Interviewer: The target is a DUF3630 family protein from Thalassotalea, possibly just one domain of it: MKLTQINSHTVRLDLANQWDQEQALSLSQEILGKLGEHQVIETIAGADRFDCRFRFAEQDFVLHFEHYSESCWIEADDEFNELGIAPLLPVLIKR

The starting nanobody, numbered sequentially like the target, is: QVQLQESGGGLVQAGGSLRLSCAASGSLANALVIGWYRQAPGKEREQVAGIYAYVYTDYADSVKGRFTISRDNDTVYLQMNSLKPEDTAVYYCAAILTADTDSDDNDTYWGQGTQVTVSS

A model of the two together, with the target as the first chain:
């Protein structure tokens, strides 16, 4: 999957294949599996959305899926956190 | 497009210090990574230090506590202290604008490199 920084708190994920709402859970597990050690806090599934709140490196994030736009992104869950999405990047970006 | 130019390399005695600079002709504001890399003769290129998402710094174990990466807008610095002969290499500045998690085929811009030589 391809990563693009939108801003300090948001990274867009471009998945290689089209996906549907039924795949959101398995895709979320695959994506979060790339982070190694993490803790899933909450999962919210709707008709056209899937949101997975997780903790990584003692910080909270939300993995978002939106079906109509085929959008997938990770957002840092605390607007006052100066690190934003940065701690995710060393683990996700191949050296 | 982004163009990068390194400066500040040279010859230094072991235990000495150097400061490398990397000037960008373009915006680095949305770069995923801005980093310093090095390649010694007969070795593969390795990341020495990186700034992720403009704020998060990370270092190779071999340079932790000796090297400091910093930035001032579109200029990135590497302060190298307590230099060792093992640090002898060509040092490169690079910016990764988009990255693939499954390959090394990233949208990366490289500088030309600057030689650092540490004599014993």
């Amino acid at each position: 999957m391809k990563l693009t920084q939108i801003n300090s708190h948001t990274v867009r994920l471009d998945l290689a294949n089209q996906w549907d709402q039924e795949q959101a859970l398995s895709l979320s597990q695959e994506i979060l599996g790339k982070l190694g050690e993490h803790q899933v806090i909450e999962t919210i599934a709707g008709a056209d959305r899937f949101d997975c709140r997780f903790r990584f490196a003692e910080q909270d994030f939300v993995l978002h899926f939106e079906h109509y736009s085929e959008s997938c992104w990770i957002e840092a869950d605390d607007e006052f956190n100066e690190l934003g999405i940065a701690p995710l990047l060393p683990v996700l970006i191949k050296r | 497009q982004v163009q990068l130019q390194e400066s500040g390399g040279g010859l230094v005695q072991a235990g000495g210090s150097l400061r490398l600079s990397c000037a960008a002709s373009g915006s680095l504001a949305n770069a995923l990574v801005i980093g310093w890399y090095r390649q010694a003769p007969g070795k593969e290129r390795e990341q020495v230090a990186g700034i992720y998402a403009y704020v998060y710094t990370d270092y190779a174990d071999s340079v932790k506590g000796r090297f400091t990466i910093s930035r001032d807008n579109d200029t990135v610095y590497l302060q190298m202290n307590s230099l060792k002969p093992e640090d002898t290499a060509v040092y490169y500045c690079a910016a990764i604008l988009t990255a693939d998690t499954d390959s090394d085929d990233n949208d990366t811009y490289w500088g030309q490199g600057t030689q650092v030589t540490v004599s014993s």

Designer: All structures here are predicted, and each outcome comes from comparing computed interfaces, not from measurement.

Interviewer: What does A53S do in the binder's CDR2?

Designer: It is superior by the score and is kept. Alanine only rests against target A86; serine holds that contact and adds a hydrogen bond to target Q5, so a small polar group seems to suit the spot. Binder Y52 and N106 also gain hydrogen bonds, to target R95 and the K94 backbone respectively.

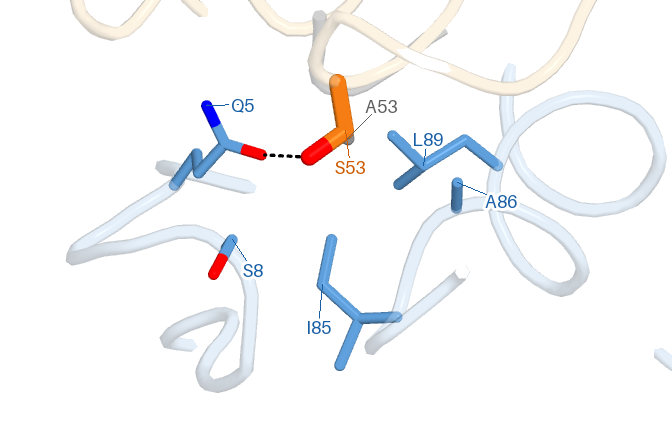
A53S beside target Q5, A86 and L89, with the old side chain gray, the new one orange and target residues blue. Here and below, any dashes link polar atoms that lie close in one sampled model; the text follows the consensus of the predictions, so the two can differ.

Interviewer: What about A31N in CDR1 with I96V and T98E in CDR3?

Designer: That combination is predicted to bind worse than the best design so far, so it is dropped. Binder position 31 still just grazes target Q5, and V96 loses isoleucine's faint contacts. E98 reaches target K2 but brings its negative charge near target D14. Repulsion may contribute, as may two lost hydrogen bonds to target R95.

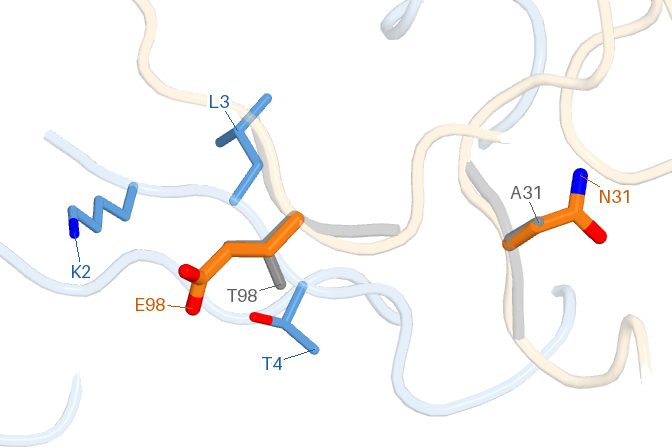
T98E and A31N near target K2, L3 and T4.

Interviewer: And Y52W, S53R and D58E, all in CDR2?

Designer: Far inferior by the score, with no reliable placement of the binder, so they are discarded. Before, binder Y52 lies against target L89, P90 and R95, S53 against A86, and D58 forms a salt bridge with R95. The bulkier tryptophan and arginine may not fit, but there are no dependable new contacts to confirm it.

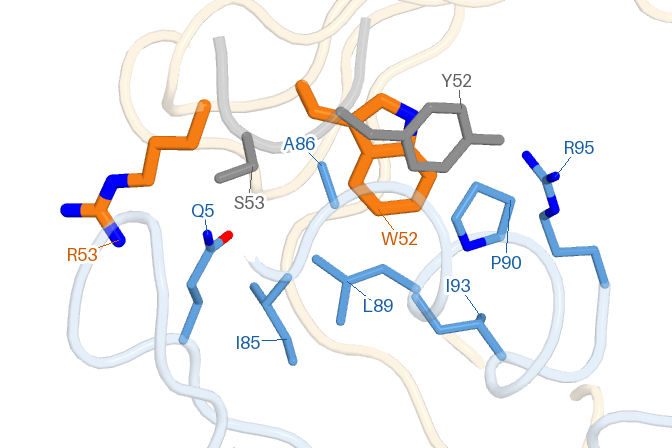
Y52W and S53R with target Q5, A86, L89, P90 and R95.

Interviewer: How does D58E fare alongside V33N in CDR1?

Designer: The pair is predicted to bind better, and both carry forward. The longer glutamate preserves the salt bridge to target R95, while binder position 33 trades a faint touch on target I93 for one on R95. Binder Y52 gains contact with target I93. These small shifts don't reveal which substitution helps.

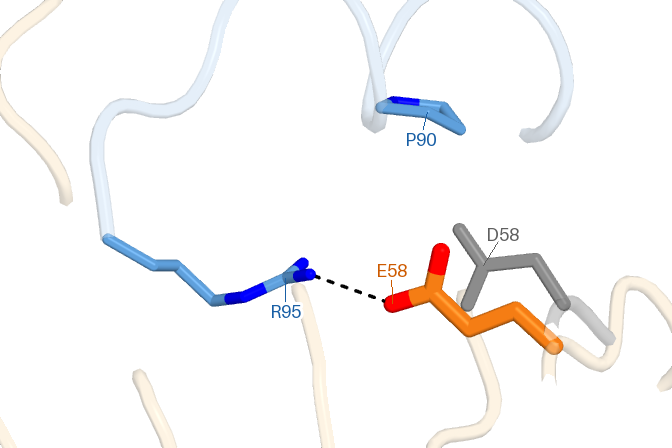
D58E next to target P90 and R95.

Interviewer: What comes of S53Y with D100I in CDR3?

Designer: Predicted binding is much worse, and neither stays. Where serine sits against target A86, tyrosine reaches to S8, E82 and L83. Isoleucine loses the aspartate's light contacts, and binder L32 and Y52 both leave target I93. The large ring may be dislodging its neighbors, though D100I could share the blame.

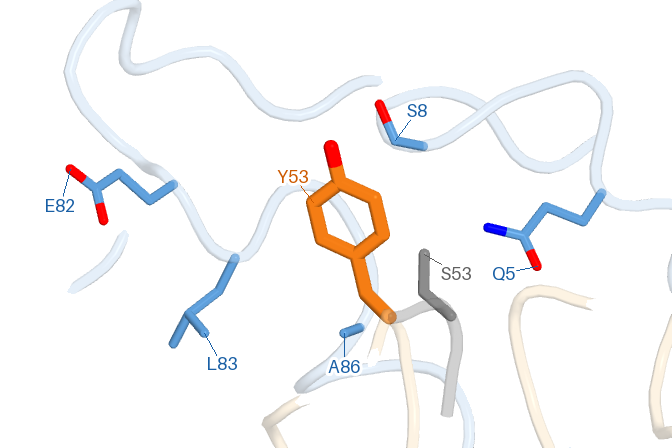
S53Y among target Q5, S8, E82, L83 and A86.

Interviewer: Suppose the step is E58W, A99Q and D100V.

Designer: The result is far inferior by the score and is set aside; the complex has no trustworthy arrangement. Tryptophan cannot replace the salt bridge to target R95. Binder A99 ordinarily pairs its backbone with target L3 and nestles against I93, where glutamine may be too large. The three effects can't be separated.

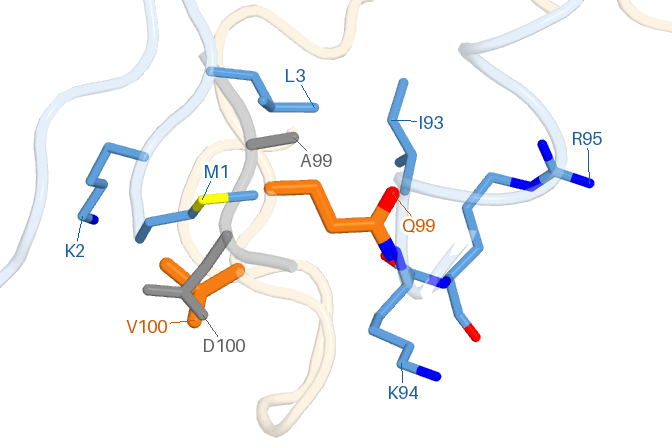
A99Q and D100V laid onto the earlier design's pose, near target M1, K2, L3 and I93.

Interviewer: What happens with E58Y, D100Y and D102S?

Designer: They are predicted to bind far worse and are dropped. Binder Y58 touches target P90 instead of pairing with R95, Y100 finds no lasting partner, and S102 loses the salt bridge to target K34 and the hydrogen bond to the M1 backbone. The binder shifts, pulling its L32 off target L3, L89 and I93. Removing both salt bridges plausibly loosens it.

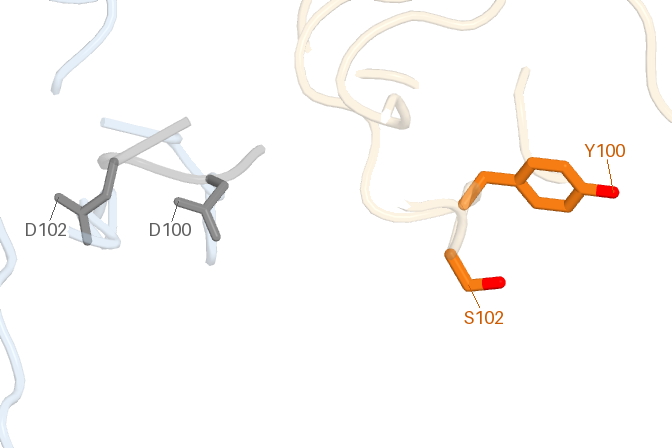
D100Y and D102S, with the old binder laid onto the new pose and no target residue close enough to draw.

Interviewer: And N106Y alone, in CDR3?

Designer: It is about level by the score, so asparagine stays. The hydrogen bond moves from the target's K94 backbone to that of I93, which the ring also leans on. But binder T101 loses packing against target M1, L3 and K34, so gains and losses may cancel.

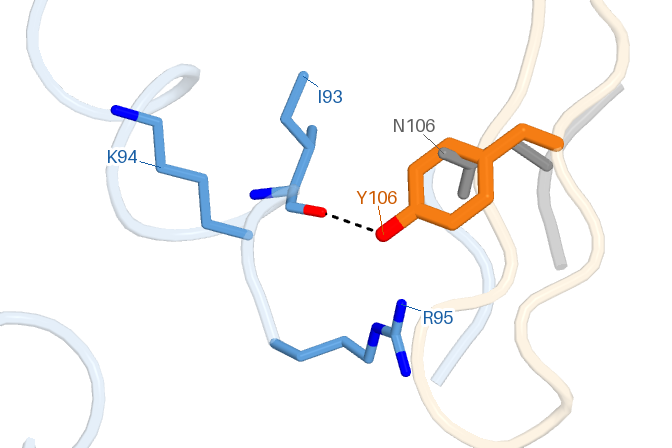
N106Y beside target I93, K94 and R95.

Interviewer: How about A31V, T101V and D104G?

Designer: Together they are superior by the score and become part of the best design so far. Binder V101 retains threonine's backbone pairing with target M1 and its packing on M1, L3, K34 and L92, largely nonpolar surroundings that should suit valine. Binder positions 31 and 104 remain marginal, but D102 gains a backbone hydrogen bond to target K94, perhaps through glycine's flexibility. No one substitution can take the credit.

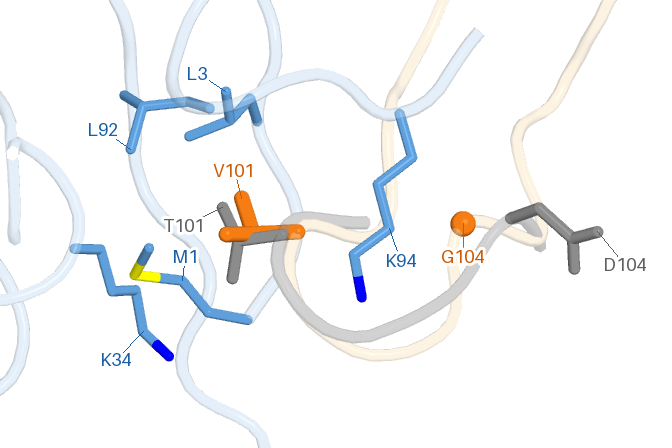
T101V and D104G with target M1, L3, K34, L92 and K94.

Interviewer: What do D102W and N106W do in CDR3?

Designer: They are predicted to bind worse and aren't kept. Binder W102 spreads over target M1, E30, I31 and K34, and W106 over I93 and R95. Yet the salt bridge to target K34 goes, and binder L32 leaves target L89 and I93. Extra aromatic surface apparently doesn't repay those losses.

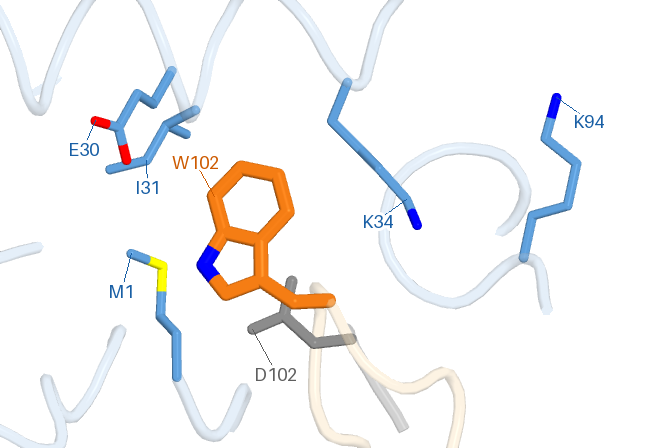
D102W near target M1, E30, I31 and K34.

Interviewer: What about the binder's I34V, in CDR1?

Designer: Predicted binding is essentially unchanged, and isoleucine remains. Neither side chain makes lasting contact with the target, so trimming one carbon probably matters little.

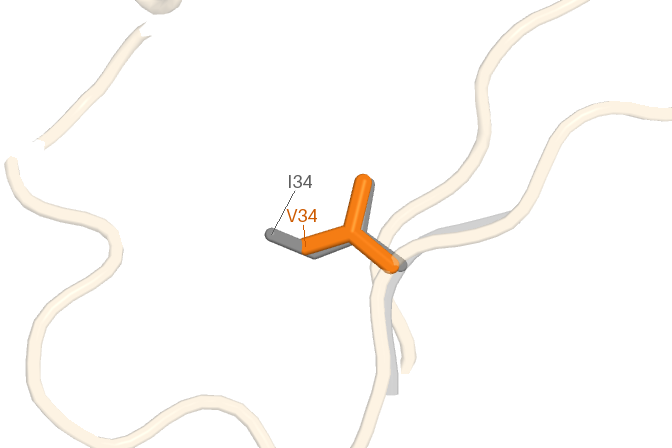
I34V, with no target residue near enough to be drawn.

Interviewer: And G104I in CDR3?

Designer: It is inferior by the score, so glycine stays. Isoleucine turns a glancing contact with target K94 into real packing, but binder D102 loses its hydrogen bond to that lysine and V101 leaves target L92. A bulky, branched residue may bend the loop away from those contacts.

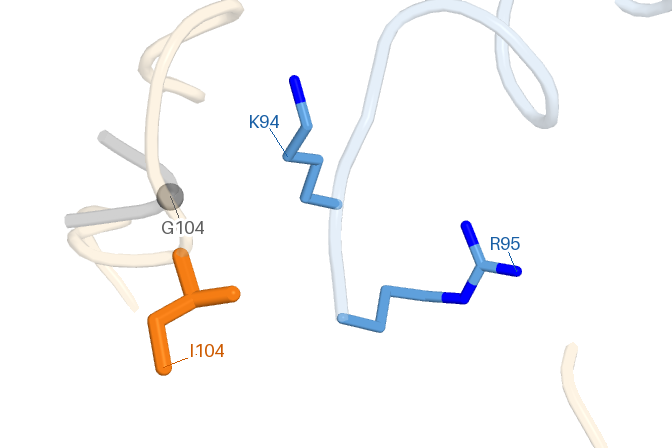
G104I beside target K94 and R95.

Interviewer: What if I34V is paired with Y56V in CDR2?

Designer: The two designs are roughly even by the score, and neither substitution is adopted. Binder position 34 still has no steady partner. Tyrosine covers target L83, A86, P87 and P90, whereas valine reaches only A86. Since I34V alone is neutral, that broad coverage appears dispensable.

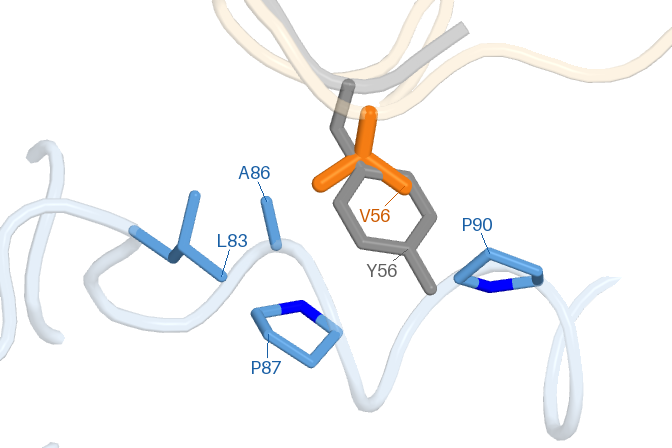
Y56V against target L83, A86, P87 and P90.

Interviewer: How does S103T in CDR3 compare?

Designer: It is predicted to bind about as well, and serine is retained. Both small hydroxyl side chains merely brush target K94, so the added methyl has little to act on.

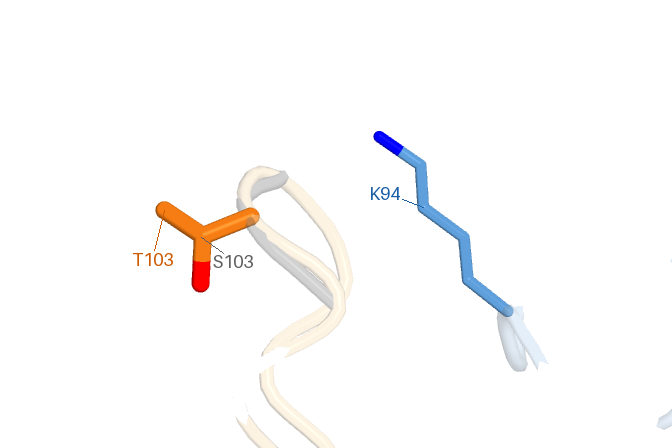
S103T near target K94.

Interviewer: What follows from L32G in CDR1 with Y52F?

Designer: A far inferior design by the score, which is discarded. Glycine gives up all of leucine's packing on target L3, Q5, L89 and I93. Phenylalanine still covers target L89 and P90 but lacks the hydroxyl to bond with R95. Emptying the hydrophobic patch is the likelier cause, though neither substitution is tested alone, and new hydrogen bonds elsewhere don't compensate.

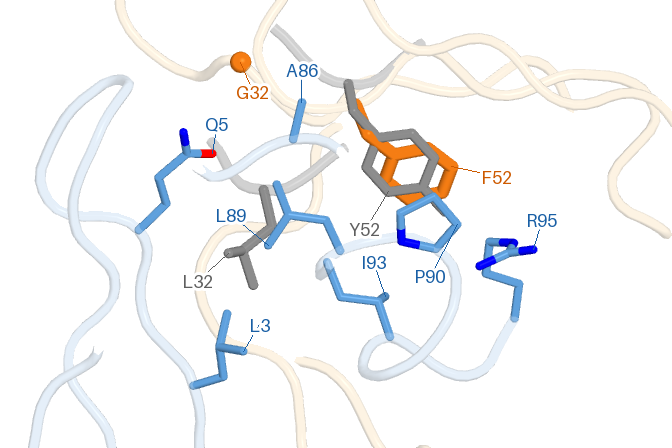
Y52F and L32G with target L3, Q5, L89, P90, I93 and R95.

Interviewer: And T98S in CDR3?

Designer: There is no real difference by the score, so threonine stays. The contact moves from target T4 to K2 on the same strand, suggesting either small polar residue will do.

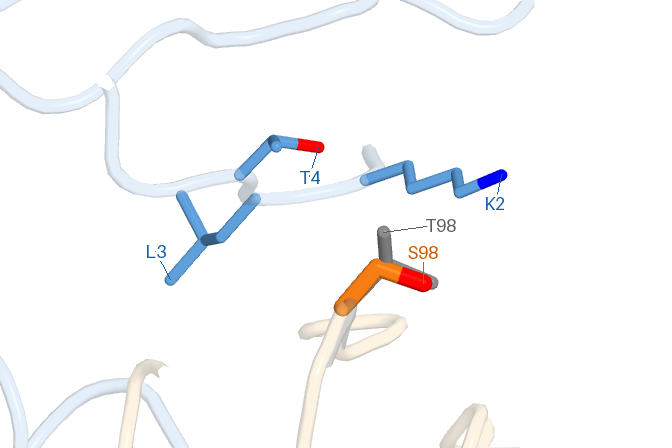
T98S alongside target K2, L3 and T4.

Interviewer: What does V101W do?

Designer: It is predicted to bind much worse, so valine stays. Tryptophan keeps valine's contacts, adds target I31 and hydrogen-bonds to the target's L92 backbone. However, binder D102 loses its salt bridge to target K34. The ring may crowd that pair apart, although the contacts alone hardly explain so large a drop.

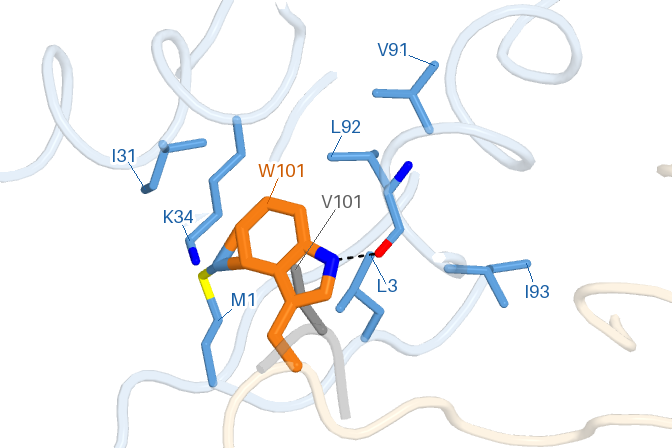
V101W among target M1, L3, I31, K34 and L92.

Interviewer: Which design is best overall?

Designer: The one carrying A31V, V33N, A53S, D58E, T101V and D104G. It has a confidently modelled interface and is predicted to bind far better than the start: QVQLQESGGGLVQAGGSLRLSCAASGSLANVLNIGWYRQAPGKEREQVAGIYSYVYTEYADSVKGRFTISRDNDTVYLQMNSLKPEDTAVYYCAAILTADVDSGDNDTYWGQGTQVTVSS

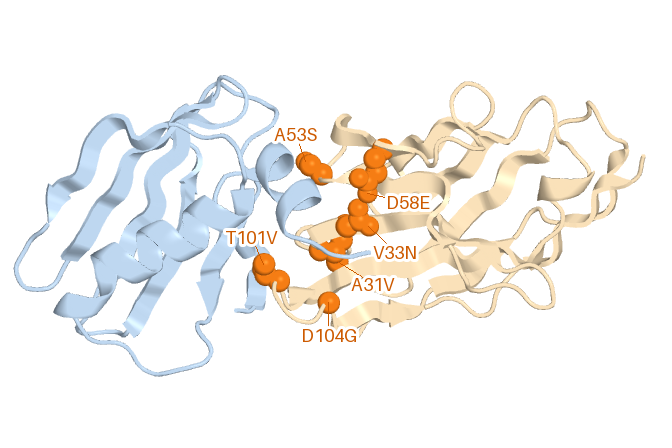
The whole final complex, with the target pale blue, the binder pale orange and side chains that differ from the start as orange spheres.

Interviewer: So what does this target want from a binder?

Designer: The predictions favor hydrophobic packing flanked by charge pairs. Binder L32 covers target L3, L89 and I93, while Y52 lies on L89 and P90 and hydrogen-bonds to R95. In CDR3, compact A99 and V101 pair their backbones with target L3 and M1. Acidic side chains at binder 58 and 102 meet target R95 and K34.

They also favor serine at binder 53, glycine over isoleucine at 104, and a small neutral residue at 98, while 34, 56, 103 and 106 tolerate some change. Avoid bulk at binder 101 and 104. With less certainty, because those substitutions come in groups, avoid large residues at 53, negative charge at 98, stripping L32 or removing the salt bridges. Added contacts tend not to improve predicted binding when they displace existing ones.